# Side-chain edits in a minibinder against a Sutterellaceae methylated-DNA–protein-cysteine methyltransferase

The target methyltransferase had the sequence: MSEMIFCQTFGTPCGELILQSVAGKLICCDWSDGWHRATIARRLERAFPHASCLEREDEVIAQTKRQLTEYFAGTRKTFDVPLRFIGTDFQHAVWQELLKLPYGTLTTYGEIARRIGRPGAVRAVGVAVGENPCSILVPCHRVVGANRALTGYGGGFEAKRKLLQIEGLEFDDVSESGAELKVCTSAQFPLAPGA

The starting design, an 84-residue minibinder, had the sequence: MVKDSDVEKLSKLLSEIAEDEEQKERLKYYFMPMNPEENKEFLSVLYENAKNGEFFGDIYPKTEEQKKIFEEFMKFLKEVLGKK

Modelled complex:
Amino acid sequence: MSEMIFCQTFGTPCGELILQSVAGKLICCDWSDGWHRATIARRLERAFPHASCLEREDEVIAQTKRQLTEYFAGTRKTFDVPLRFIGTDFQHAVWQELLKLPYGTLTTYGEIARRIGRPGAVRAVGVAVGENPCSILVPCHRVVGANRALTGYGGGFEAKRKLLQIEGLEFDDVSESGAELKVCTSAQFPLAPGA
Amino acid sequence: MVKDSDVEKLSKLLSEIAEDEEQKERLKYYFMPMNPEENKEFLSVLYENAKNGEFFGDIYPKTEEQKKIFEEFMKFLKEVLGKK
Repeated sequence: MSEMIFCQTFGTPCGELILQSVAGKLICCDWSDGWHRATIARRLERAFPHASCLEREDEVIAQTKRQLTEYFAGTRKTFDVPLRFIGTDFQHAVWQELLKLPYGTLTTYGEIARRIGRPGAVRAVGVAVGENPCSILVPCHRVVGANRALTGYGGGFEAKRKLLQIEGLEFDDVSESGAELKVCTSAQFPLAPGA
Repeated sequence: MVKDSDVEKLSKLLSEIAEDEEQKERLKYYFMPMNPEENKEFLSVLYENAKNGEFFGDIYPKTEEQKKIFEEFMKFLKEVLGKK
């Protein structure tokens, strides 16, 4: 079956997003210059090898733009954009756990590994979190390393910090082991053992 | 059991596909030494993803030489995981 993929870009205070939809569901909300841009794009190309791409806004892209605008204005805390995940069973499990993370809270990679029943797969969880196809809407920015330290994020550390600041979390710089870290200082940090 | 030397060999094969220092630094992070159980879990997920054409971001074979290196990587990964 030949699908029509609608595609548009959307500017935010944190950078430019690529928005893509098919059949009324968002399949991509990803940073134009993100670390995982090529992997996410290749996954979608493999899933829709015969799709026609059209630079046009459909209803779900319009909904996404409106809700992102409200989020960056500080007036929206949850999203109800219809999503379709394309990925492996492991990736689906990780991304579904991310969707459960409440606005303004944090968790760790270890806690997510534990919640999906694979407590030994912390590093693999980190890879799946970074390859999240729908940034912000699937809140991978709410996942941090042990000791509340910011770790990798597809849109970069400053984008992650800004997203968390919108959600009411504060971070300070800390030098540790010869590297600078940004550490969450807010009281709203749900601690997870072995993170 | 997945040994640190197995993880190191897999890391070296992928680093030959890396195009710049940023990609090499990401591989160093991904393949940091872990306990044997986490090594096995990580490689199992990597194998699942690689079968479906998924890699670490934009680190993937682009030339015929790199594709041969990737074939060696996949062969060794299968051996380490005991898949035949």

The site was largely helical and rich in arginine. Target R118 and R123 lay around a mostly nonpolar surface formed by F90, G120, A121, A124 and V127, while another target helix presented T39, R42, R43 and R46. The starting binder met this site with its second and third helices and nearby loops. All structures were computed, and each effect on binding was judged from a predicted interface rather than measured.

## F42L

The first mutant, F42L, probably made no real difference to predicted affinity and was not kept. In the binder's third helix, phenylalanine had rested against target R123 and A124, whereas leucine reached only R123. A smaller hydrophobic side chain apparently sufficed.

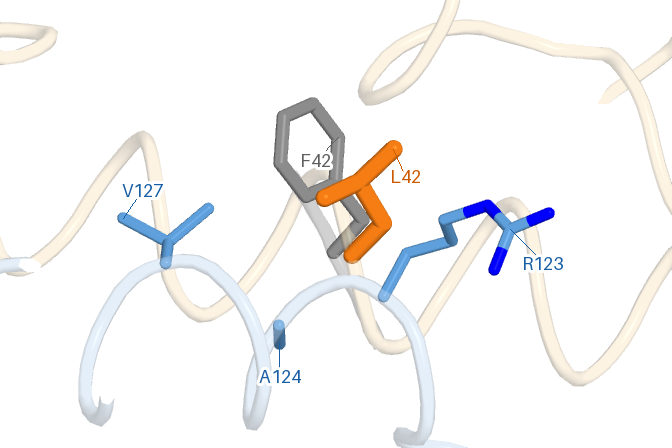
F42L beside target R123, A124 and V127, with the old side chain in gray, the new one in orange and target residues in blue. The close-ups each come from a single predicted structure, whose polar contacts are dashed; only those that persist from model to model count as bonds in the text.

## E38I

E38I yielded a binder predicted to be far tighter, which became the best design so far. The loop glutamate had lain against target G120, while isoleucine packed against target R123, whose long aliphatic stem can suit a nonpolar partner. The pose shifted as well: binder E19, D20 and E22 formed salt bridges with target R42, and binder Y29 lost its backbone hydrogen bond to target R123. The gain may have reflected both the local packing and the new pose.

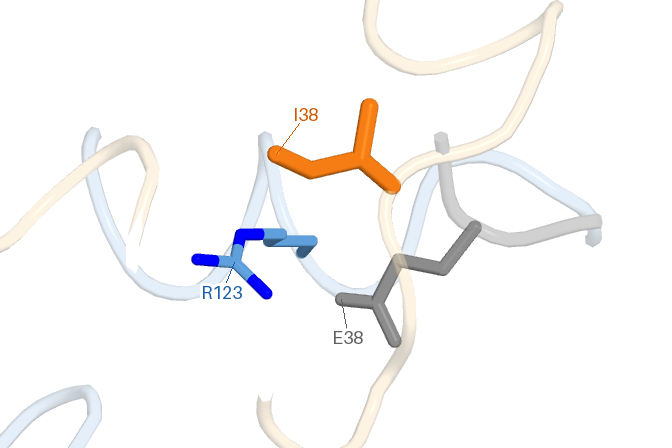
E38I with target R123, the old binder laid onto the new pose.

## F55Y

The F55Y mutant was modelled as a far worse binder than the best design so far. This loop phenylalanine had made no consistent target contact, and tyrosine only grazed target R42 and E131. The binder nevertheless moved, losing the salt bridges from its E19, D20 and E22 to target R42. New contacts, including a hydrogen bond from binder N49 to target T88, seemingly could not compensate.

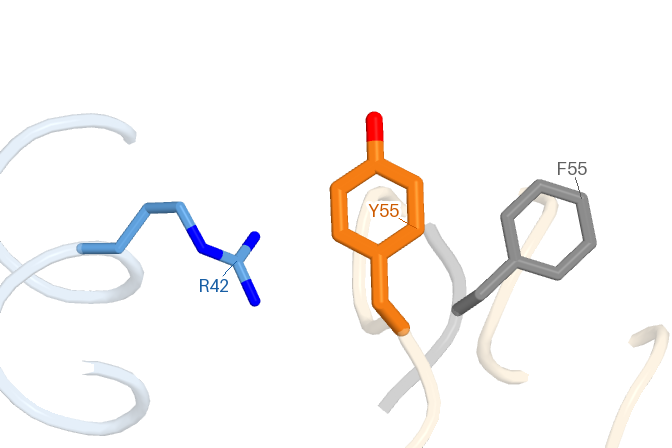
F55Y with target R42.

## G53E

The binder with G53E was comparable in predicted strength to the best design so far and was not adopted. The loop glycine's marginal contact with target R46 became a backbone hydrogen bond. Elsewhere, binder Y30 gained a hydrogen bond to target H36, and binder E54 stopped packing against target R46, changes that may have offset one another.

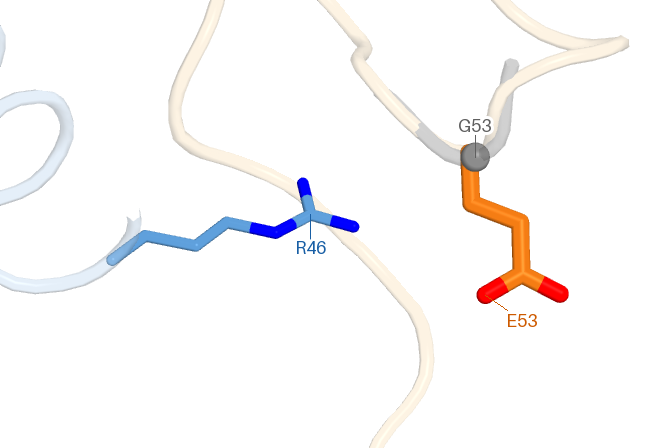
G53E with target R46.

## F56Y

The computed effect of F56Y on binding was positive, and the edit was carried forward alongside E38I. Both aromatic rings packed against target V127 from the binder's loop. Binder Y30 lost a hydrogen bond to target E131, and binder E54 lost its packing and salt bridge with target R46. Tyrosine adds a polar hydroxyl to the ring, but the contacts did not explain the improvement.

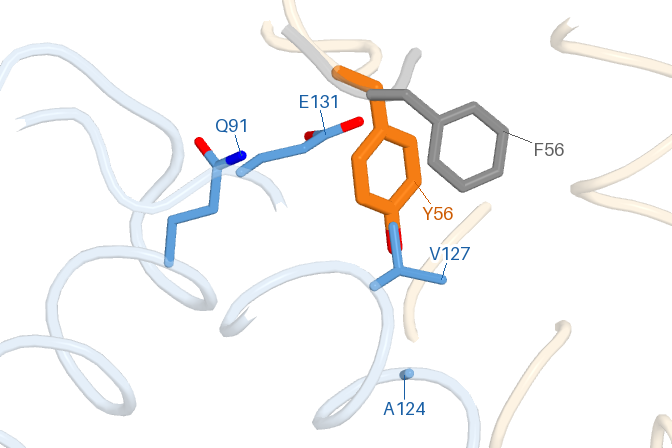
F56Y with target Q91, A124, V127 and E131.

## Q66E

With Q66E, predicted affinity was retained, and the best design so far stood unchanged. Neither side chain at this fourth-helix position engaged the target consistently. Binder R26 gained a hydrogen bond to the backbone of target W35, and binder E54 a salt bridge with target R43, without evident benefit.

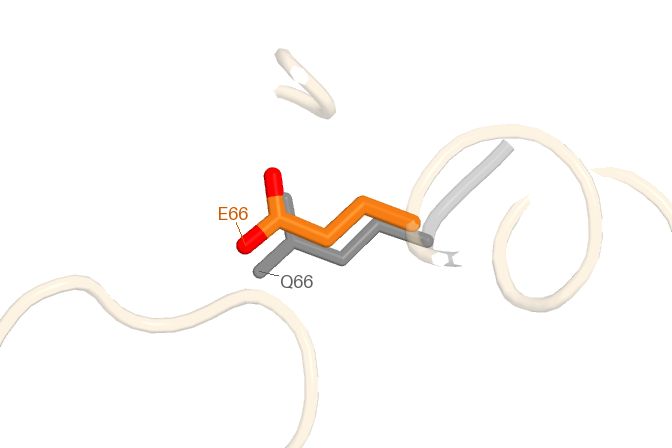
Q66E, with no target residue close enough to be drawn.

## M32Q

M32Q read as a large loss in predicted affinity. The loop methionine had made a backbone hydrogen bond to target R123, which glutamine scarcely touched. Binder M34 and P36 also lost their backbone hydrogen bonds to that arginine, and P36 came away from target V122. Since glutamine has the same backbone atoms, the methionine side chain probably helped hold the loop in a suitable shape.

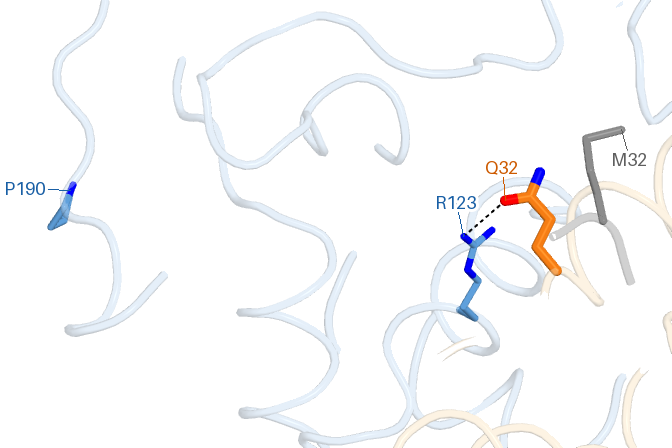
M32Q with target R123 and P190.

## E48D

Applied to the best design so far, E48D gave a binder expected to be looser. Glutamate in the third helix had formed a salt bridge with target R118, whereas aspartate made no lasting target contact. The charge was unchanged, suggesting that a side chain shorter by one methylene could not span the gap.

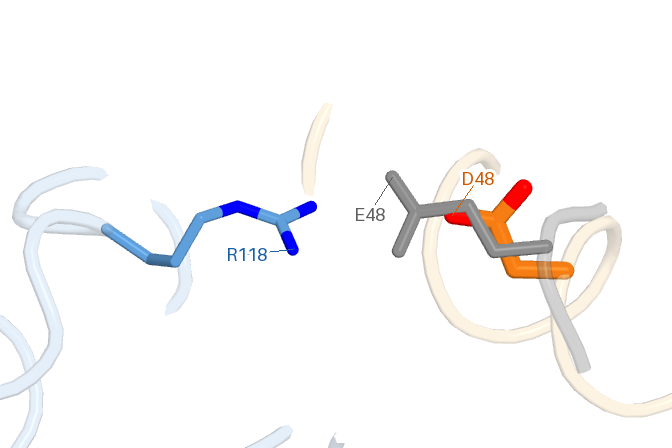
E48D with target R118.

## E48S

The E48S mutant was predicted to be a worse binder than the best design so far. Serine, short and neutral, also gave up the salt bridge with target R118 and found no other steady partner. Together with E48D, this implied that the position needed an acid with the reach of glutamate.

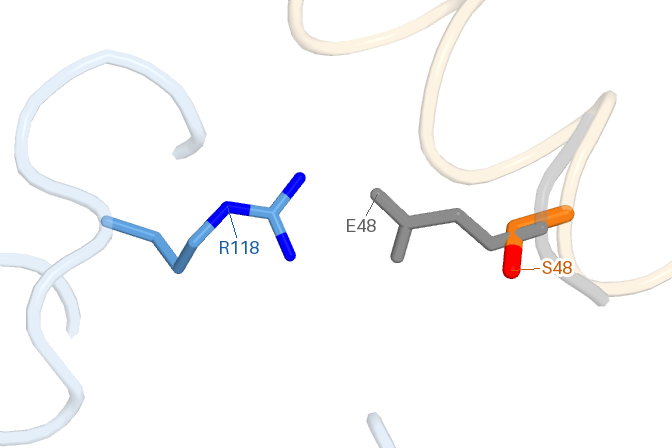
E48S with target R118.

## I38E

The binder with I38E, which restored the starting residue, was computed to be far weaker. Packing against target R123 gave way to a glancing contact with target V122. Although binder Y30 regained its hydrogen bond to target E131, binder M34 and P36 lost their backbone hydrogen bonds to target R123, and P36 its packing against target V122. Isoleucine therefore appeared to support the surrounding loop as well as making its own contact.

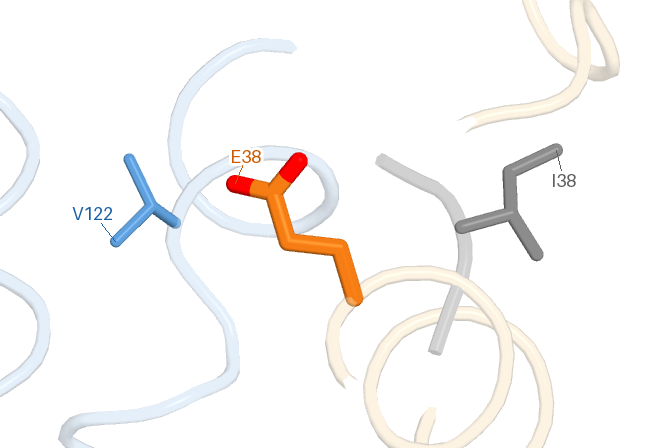
I38E with target V122, the old binder laid onto the new pose.

## F42Q

The predicted effect of F42Q on binding was strongly negative. Glutamine kept contact with target R123, exchanged target A124 for A121, and hydrogen-bonded to the backbone of target G120. Binder E41 also gained contacts, while binder E54 lost its packing against target T88. Leucine had given up target A124 without penalty, so the likelier cause was the loss of hydrophobic character, which new hydrogen bonds did not repay.

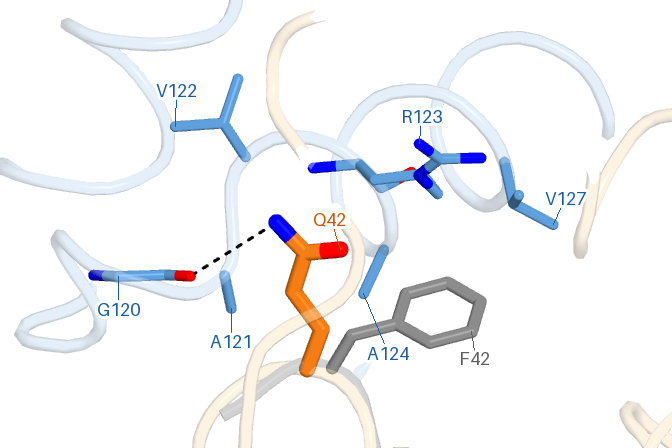
F42Q with target G120, A121, V122, R123, A124 and V127.

## E41K

With E41K, modelled affinity was greatly diminished. The third-helix glutamate had formed a salt bridge with target R118 and lain against target G120 and A121. The mutant could not be placed reliably on the target, so its contacts were unknown, but repulsion between lysine and that arginine was a plausible cause.

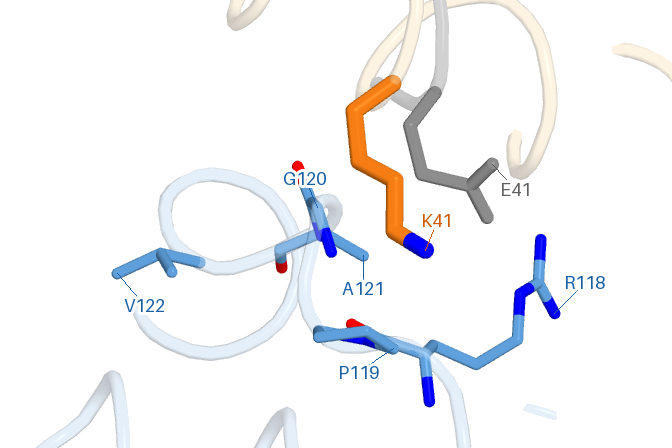
E41K laid onto the earlier design's pose, with target R118, P119, G120, A121 and V122.

## I38R

The prediction for I38R pointed to a large loss in affinity. Isoleucine had packed against target R123, and no dependable binding arrangement emerged for arginine. Like charges may have repelled, but glutamate had also fared badly here, so a need for nonpolar packing better fitted both mutants.

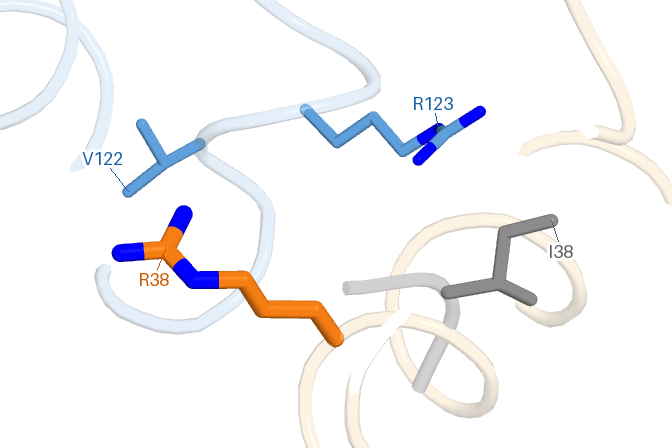
I38R laid onto the earlier design's pose, with target V122 and R123.

## Y30V

Y30V yielded a binder predicted to be looser than the best design so far. Valine preserved the backbone hydrogen bond from the second helix to target R123 but lost the ring's packing against target V127, probably for lack of reach. New salt bridges, from binder R26 to target E131 and from binder E54 to target R46, did not make up the difference.

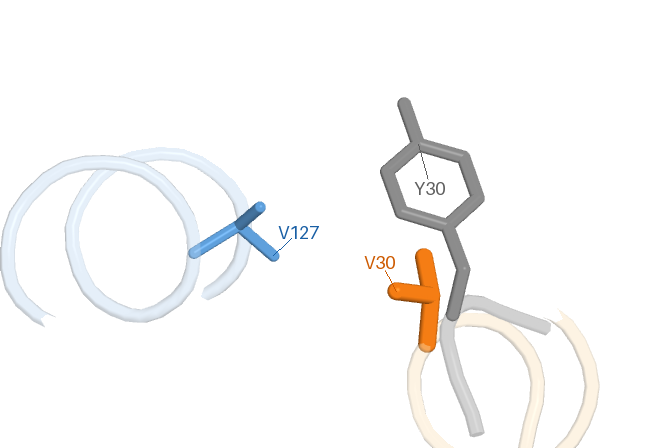
Y30V with target V127.

## E54K

The E54K mutant was computed to be a far worse binder. The loop glutamate had packed against target T88 and hydrogen-bonded to the backbone of target D89, despite their like charges. Lysine might have seemed a natural partner for that aspartate, yet the mutant had no well-defined pose. Losing the hydrogen bond, or adding positive charge near an arginine-rich site, may have outweighed any attraction.

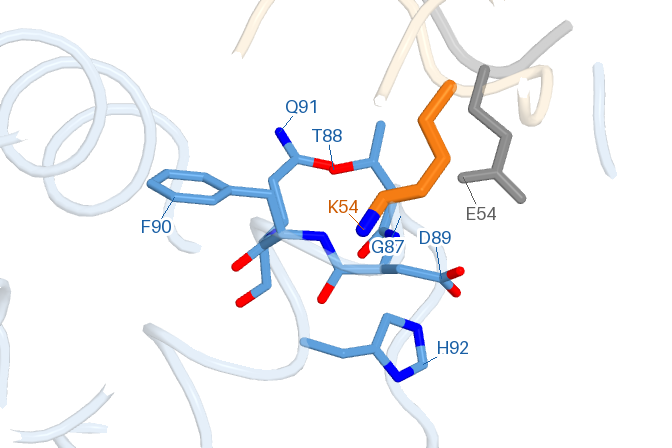
E54K laid onto the earlier design's pose, with target G87, T88, D89, F90, Q91 and H92.

## V45L

The binder with V45L was predicted to be far weaker than the best design so far. Valine in the third helix had fitted against target F90 and A124, whereas the leucine mutant could not be positioned with confidence. Both residues are hydrophobic, which suggested that the space was too tight for a longer, differently branched side chain.

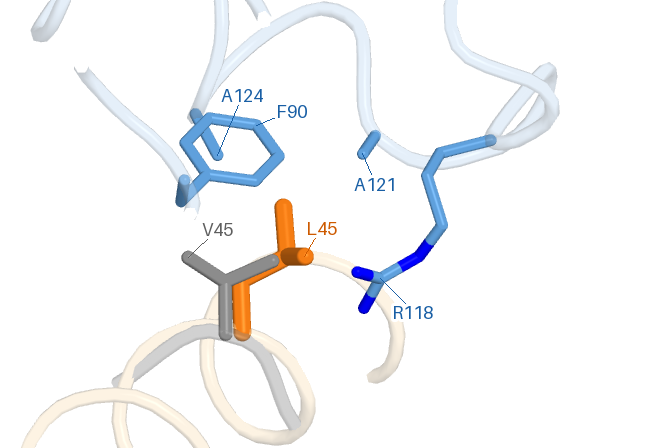
V45L laid onto the earlier design's pose, with target F90, R118, A121 and A124.

## N35W

The modelled effect of N35W on binding was neutral, and the edit was not kept. The loop asparagine had lacked a stable target contact. Tryptophan reached target N147, outside the main site, but binder M34 ceased to pack against target R123, possibly cancelling any benefit.

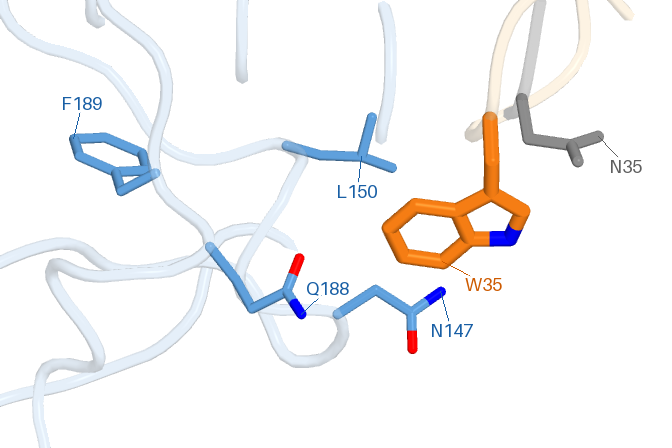
N35W with target N147, L150, Q188 and F189.

## The resulting design and the target's preferences

The best design overall carried E38I and F56Y and had the sequence: MVKDSDVEKLSKLLSEIAEDEEQKERLKYYFMPMNPEINKEFLSVLYENAKNGEFYGDIYPKTEEQKKIFEEFMKFLKEVLGKK

It was predicted to bind far better than the starting design, and its interface was modelled with confidence.

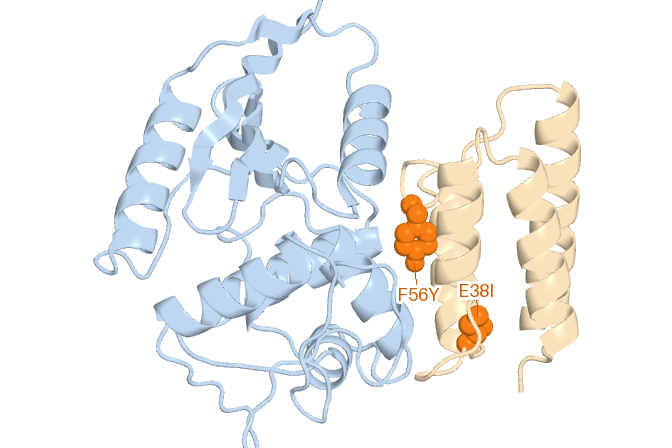
The whole final complex, with the target in pale blue, the binder in pale orange and the side chains changed by E38I and F56Y as orange spheres.

The predictions favored a binder with closely fitted nonpolar contacts. Around target R123, this meant isoleucine rather than a charged residue at binder position 38, and phenylalanine or leucine rather than glutamine at 42. Binder M32 and I38 appeared to support a loop that held the same arginine through backbone hydrogen bonds. Target F90 and A124 suited valine over the larger leucine at binder position 45, and target V127 suited tyrosines at binder positions 30 and 56. Binder position 55 fared better as phenylalanine than as tyrosine, even without a steady contact of its own.

Around this packing, the predictions favored acidic side chains: binder E41 and E48 facing target R118, binder E54 at the backbone of target D89, and binder D20, E22 and D58 facing target R42, although this last group was never edited. The changes to avoid were positive charge at binder positions 38, 41 and 54, shorter side chains at 30 and 48, added bulk at 45, and polar replacements at 32, 38 and 42.